The target is the HTH-type transcriptional repressor NsrR.

Target sequence: MLSQKAKYALKALLYLASQEENHISRTIEIAEGANIPKKFLEQILLDLKRAHFVSSKQGKMGGYYLVKSKNEITLADIHRLFDGAIALLPCASLNFYERCIDCKTESECSLRQGLVLIRDETLKAMEGITVASLVHK

Starting nanobody, numbered sequentially along the chain: QVKLQESGGGLVQPGESLTLSCAVSVRIDILIVTGWYRQAPGKQREMVASINFLGRAEYLDSVKGRFTVSRDNTKNTVKLQMNSLKPEDTAIYYCNALLNDRGTFEDYWGQGTQVTVSS

The predicted pose of the binder on its target:
Amino acid sequence: MLSQKAKYALKALLYLASQEENHISRTIEIAEGANIPKKFLEQILLDLKRAHFVSSKQGKMGGYYLVKSKNEITLADIHRLFDGAIALLPCASLNFYERCIDCKTESECSLRQGLVLIRDETLKAMEGITVASLVHK
Amino acid sequence: QVKLQESGGGLVQPGESLTLSCAVSVRIDILIVTGWYRQAPGKQREMVASINFLGRAEYLDSVKGRFTVSRDNTKNTVKLQMNSLKPEDTAIYYCNALLNDRGTFEDYWGQGTQVTVSS
Repeated sequence: MLSQKAKYALKALLYLASQEENHISRTIEIAEGANIPKKFLEQILLDLKRAHFVSSKQGKMGGYYLVKSKNEITLADIHRLFDGAIALLPCASLNFYERCIDCKTESECSLRQGLVLIRDETLKAMEGITVASLVHK
Repeated sequence: QVKLQESGGGLVQPGESLTLSCAVSVRIDILIVTGWYRQAPGKQREMVASINFLGRAEYLDSVKGRFTVSRDNTKNTVKLQMNSLKPEDTAIYYCNALLNDRGTFEDYWGQGTQVTVSS
């Protein structure tokens, strides 16, 4: 469900969200504070910046900060960013659909129908969880 | 296999407006970021405007307030409204899309459309 990349991205966002307003965090600070391997964190921060979730300031006093409110970033958003649509199998994916070779038709595939239901309920739950809701514990 | 096709470029006078449009071959709501880059002769390609899947837009400082990027999910298009055009806006404008393809962020580009603002 959540990839290792999405997990580390969430940990980085939780760290940034836990800082004082206007604090700009260097990559090494985030890596140590959120316990994220530096090699993964560098690319994750670039991806978050490309996606308009964080921004950076250059120079000795530079680093990263959130550009989107921690109350507006959901678990579903981060999953969508790094893992695509929520799906248990490719045949239930909204964004990266692949026909299941083991099913003769999708309309008659009871497994796919059940997985679509689980996907929809999982998405609803993830939409209800914000970065802000996770910071206070 | 995302294909991008730009339209709407042309020759205009300073102060006039143009709307660039980009047709996208996939559902636009699966794209992480869509937007516009430009390249003037002898210069490097630069980001002009981009908008992410949550609707947050970012702009090059020199076009902020004059240009607006938007998406139309029903028509699968990305638009750039360019107002108050200046000769320095003369460039080839490229549509860009960013997709997470199975864990890898991949950029897709159109062929470009020329915008010329004469003096």

All structures and binding changes described here are computational predictions, not laboratory observations.

## Step 1: D29L

Problem: Binder D29, in CDR1, hydrogen-bonds through its backbone to target R80. Hypothetically, would D29L make this nanobody worse at binding the target or better?

Solution: Neither, in the prediction, so the starting design remains the template, the best design so far. L29 keeps the bond, which needs no particular side chain. Packing against target N95 and F96 is lost at no evident cost.

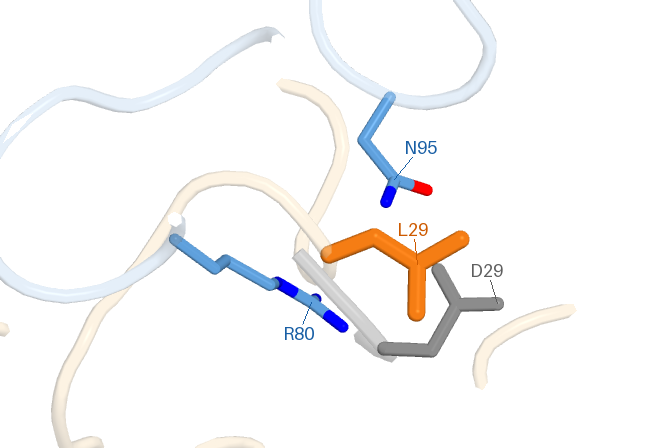
D29L near target R80 and N95, with the old side chain gray, the new one orange and target residues blue. Only one of the repeated predictions is pictured each time, with dashes for its possible hydrogen bonds; the text counts only contacts that most of the models share.

## Step 2: G103A

Problem: Binder G103, in CDR3, only grazes target K5 and F82. Would G103A be preferred over the template?

Solution: No, neither is predicted to bind better, and the template stays. A103 makes the same faint contacts, so its methyl group probably buries little surface.

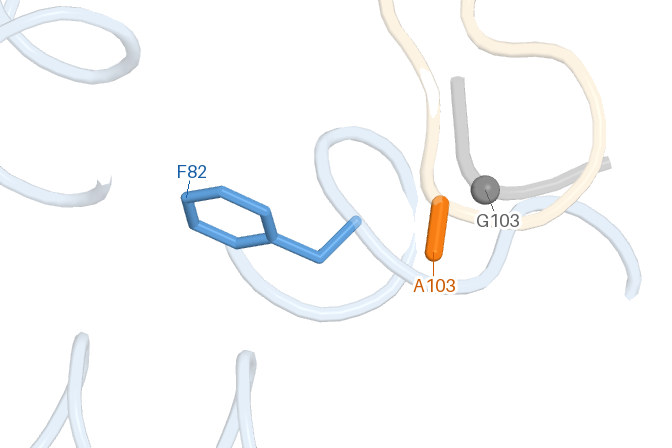
G103A beside target F82.

## Step 3: S50M

Problem: Binder S50, in CDR2, hydrogen-bonds to target H52. Is the S50M version a better binder than the template?

Solution: No, it is predicted to be far poorer and is dropped. No reliable bound structure emerges. Methionine lacks serine's hydroxyl and may be too long for this space.

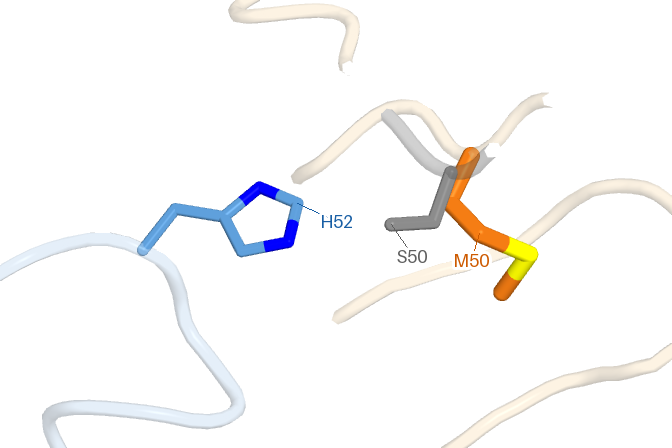
S50M beside target H52.

## Step 4: V33T/F105Y

Problem: Binder V33 brushes target R50, A51 and H52, while binder F105 rests against target D47, L81 and F82. Does V33T/F105Y strengthen or weaken the complex?

Solution: It is computed to do neither, so the template stands. T33 settles against target A51 and H52. Y105 still meets D47 but trades its other packing for a hydrogen bond to the L81 backbone. A few contacts shift elsewhere, and gains and losses may cancel.

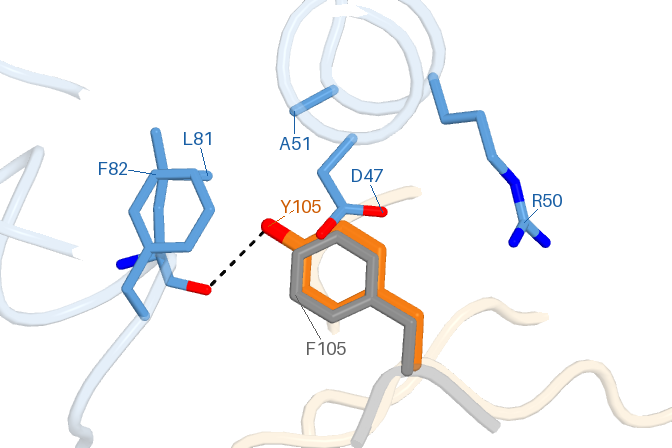
F105Y among target D47, R50, A51, L81 and F82.

## Step 5: I32R/D107N

Problem: Binder I32 lies against target A51 and L81, and binder D107 forms a salt bridge with target R50. Gain, loss or no change from I32R/D107N?

Solution: A large predicted loss, and the pair is discarded. The binder cannot be placed with confidence. Putting a charge against nonpolar residues, removing the salt bridge, or both could be responsible.

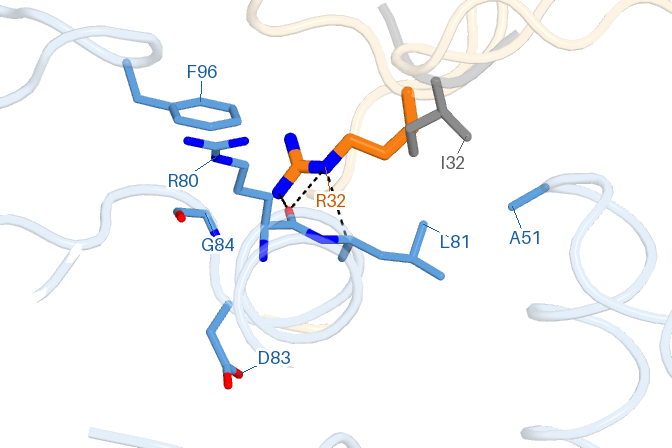
I32R with target A51, R80, L81 and nearby residues.

## Step 6: F53W/R56S

Problem: In CDR2, binder F53 contacts the target's own F53, plus R80 and L81. Binder R56 lies along target H52 and V67, hydrogen-bonding to the V67 backbone. Would F53W/R56S leave the nanobody worse at binding the target or better?

Solution: Better, as modelled, and this becomes the template. W53 keeps the old contacts and reaches target D77, while S56 gives up V67 and hydrogen-bonds to H52. Elsewhere, binder N96 gains a bond to target R50, and binder I32 and L54 lose some packing. The broader ring and the new bonds may both help, but their shares cannot be separated.

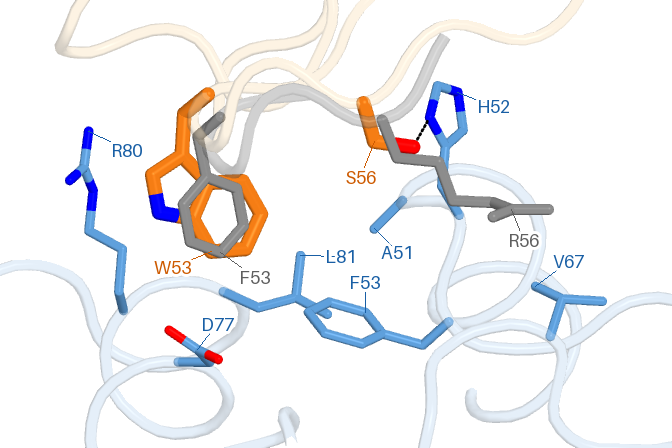
F53W/R56S with target residues including H52, F53, V67, D77, R80 and L81.

## Step 7: W53F/D107I

Problem: Binder W53 covers target F53, D77, R80 and L81, and binder D107 pairs with target R50. Would W53F/D107I be preferred over the template?

Solution: No, the template is predicted to bind far better and is retained. The variant yields no trustworthy complex. Phenylalanine was tolerated at position 53 earlier, so suspicion falls on the lost salt bridge, though D107I is not tested alone.

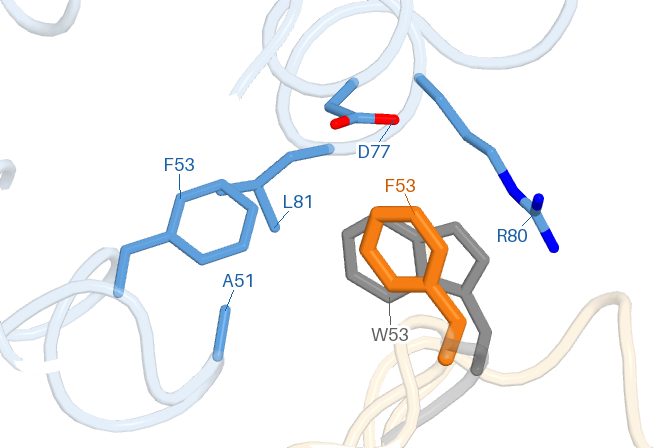
W53F among target A51, F53, D77, R80 and L81.

## Step 8: S56Y/D107N

Problem: Binder S56 touches and hydrogen-bonds to target H52, and binder D107 balances the charge of target R50. Is S56Y/D107N a better binder than the template?

Solution: No, its computed binding is much poorer, and it is set aside. Y56 leaves H52 to lie against target K68 and bond to E72. N107 holds R50 by a hydrogen bond only. Losing either the H52 grip or the charge pairing could explain the drop.

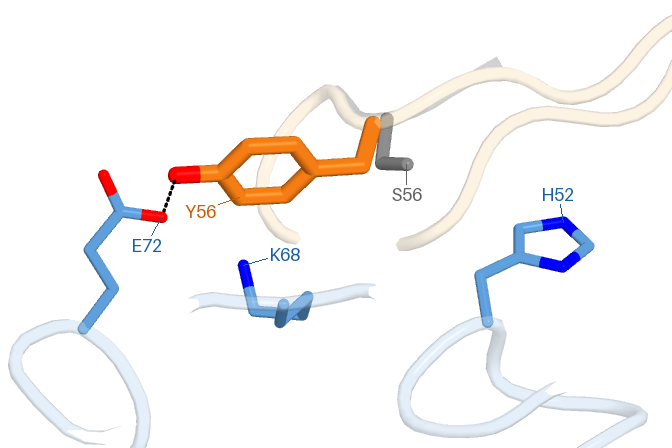
S56Y with target H52, K68 and E72.

## Step 9: L54F

Problem: Binder L54, in CDR2, leans on target F53. Does L54F strengthen or weaken the complex?

Solution: It greatly weakens the modelled complex, so leucine stays. F54 keeps the contact and adds target K68, which does not explain the loss. The rigid ring may fit less comfortably.

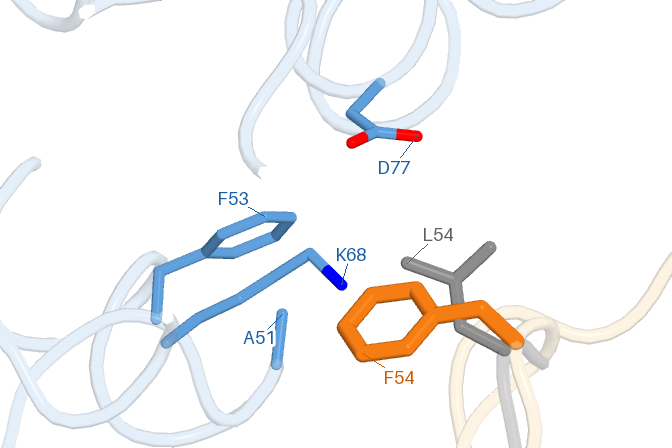
L54F among target A51, F53, K68 and D77.

## Step 10: I30L

Problem: Binder I30, in CDR1, just skims target R80 and N95. Gain, loss or no change from I30L?

Solution: No change is predicted, and the template keeps isoleucine. L30 sits more closely against N95, apparently a contact of little weight.

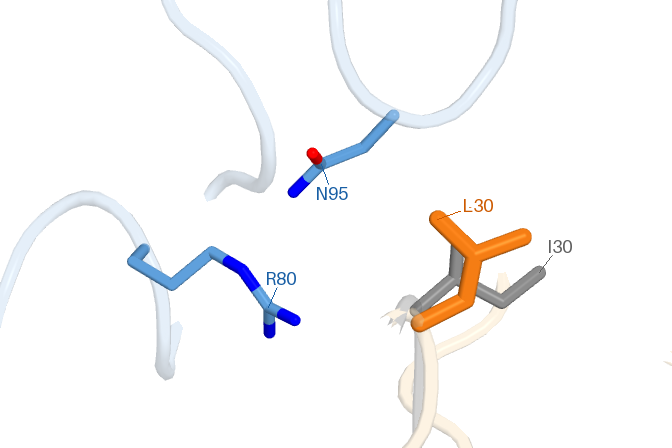
I30L near target R80 and N95.

## Step 11: E58M

Problem: Binder E58, in CDR2, rests on target H52. Hypothetically, would E58M make this binder worse at engaging the target or better?

Solution: Better, by prediction, and M58 joins the template. It touches both H52 and V67. A flexible, uncharged side chain probably suits valine's nonpolar surface better than a carboxylate does.

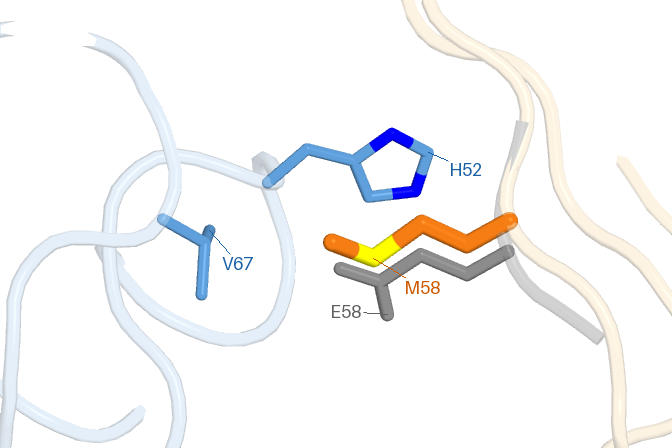
E58M beside target H52 and V67.

## Step 12: D29W

Problem: Binder D29 still bonds through its backbone to target R80. Would D29W be preferred over the template?

Solution: No, the template is expected to bind better and is kept. The backbone bond survives, but binder R27, I30 and L99 lose hold of target L94, N95 and F96, respectively. Leucine shed some of these contacts harmlessly, so tryptophan's greater bulk may disturb the loop further.

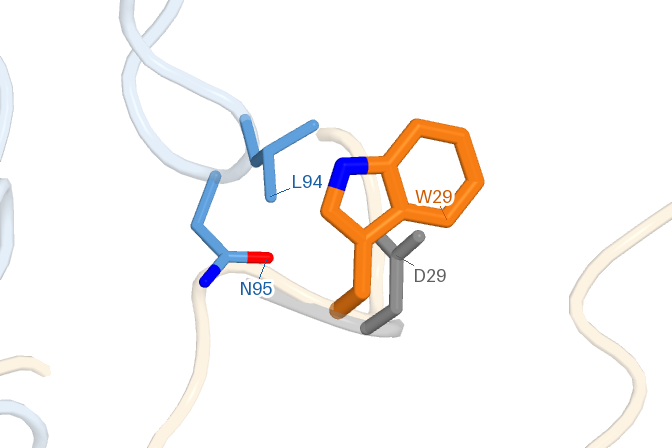
D29W near target L94 and N95.

## Step 13: L98D

Problem: Binder L98, in CDR3, lies against target R50. Is the L98D version a better binder than the template?

Solution: No, it is a poorer one in the prediction and is not kept. D98 forms a salt bridge with R50, but binder N96 loses its bond to that arginine. Despite new packing elsewhere, binder R102 also loses a salt bridge to target E98, and binder F105 leaves target F82. The new charge pair probably cannot repay these losses and the cost of stripping water from aspartate.

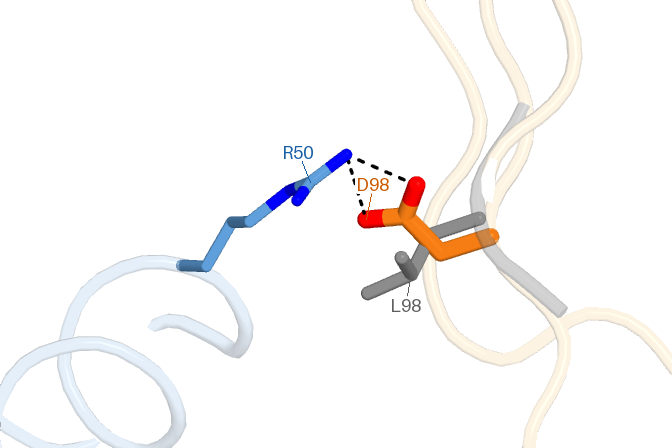
L98D beside target R50.

## Step 14: I32L/L98W

Problem: Binder I32 touches target L81, and binder L98 touches target R50. Does I32L/L98W strengthen or weaken the complex?

Solution: It is predicted to strengthen it, and both mutations enter the template. L32 meets target R80 as well as L81, while W98 spreads across D47, R50, A51 and L81. Fuller coverage of this helical surface is the likely reason, though neither mutation can be credited alone.

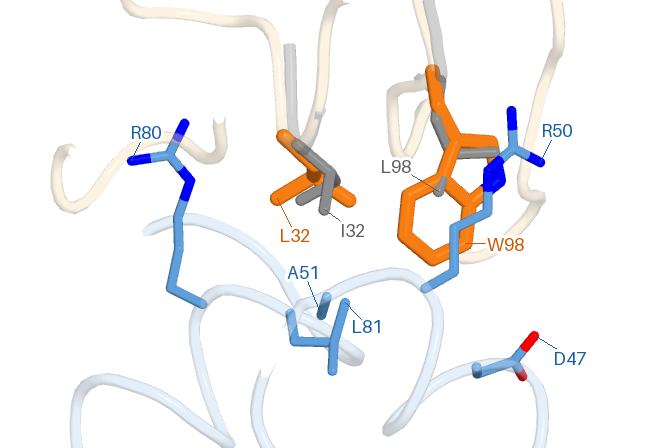
I32L/L98W among target D47, R50, A51, R80 and L81.

## Step 15: L32G/F105P

Problem: Binder L32 contacts target R80 and L81, and binder F105 contacts target D47, L81 and F82. Gain, loss or no change from L32G/F105P?

Solution: A large computed loss, leaving the template unchanged. G32 makes no lasting contact, P105 keeps only L81, and binder W53 slips off target R80 and L81. New contacts with target N95 and F96 do not compensate. Removing two bulky side chains probably hollows out the interface, and glycine and proline may also reshape the loops.

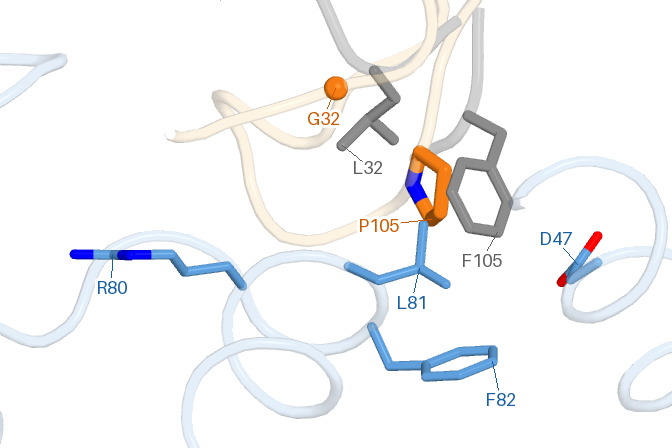
L32G/F105P with target D47, R80, L81 and F82.

## What NsrR wants from a binder

The best design carries I32L/F53W/R56S/E58M/L98W. It is predicted to bind far better than the starting nanobody, with a confidently modelled interface.

Final sequence: QVKLQESGGGLVQPGESLTLSCAVSVRIDILLVTGWYRQAPGKQREMVASINWLGSAMYLDSVKGRFTVSRDNTKNTVKLQMNSLKPEDTAIYYCNAWLNDRGTFEDYWGQGTQVTVSS

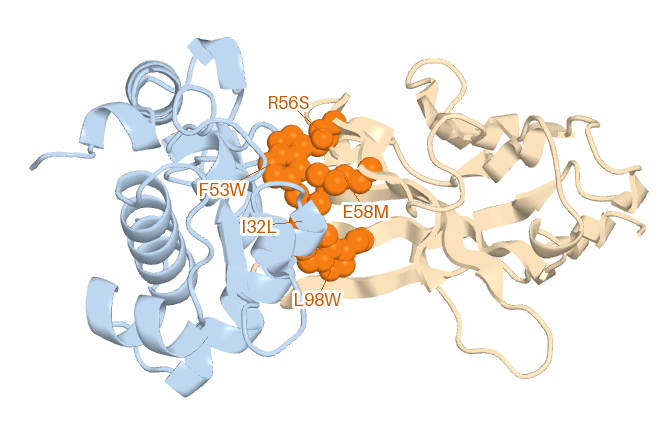
The final complex, with the target pale blue, the binder pale orange and side chains that differ from the start as orange spheres.

The predictions favor broad nonpolar packing around target L81, supplied by binder L32 and the aromatic W53, W98 and F105. Around target H52, they favor small hydrogen-bonding residues, binder S50, N52 and S56, with a flexible nonpolar M58 extending to target V67. Target R50 appears to want packing from binder position 98 and a negative charge at 107. Every variant lacking D107 fares far worse, although each also carries a second mutation.

The same predictions argue against more bulk at binder positions 50 and 54, tryptophan at 29 and aspartate at 98. With less certainty, since these come in pairs, they also disfavor arginine or glycine at 32, tyrosine at 56 and proline at 105.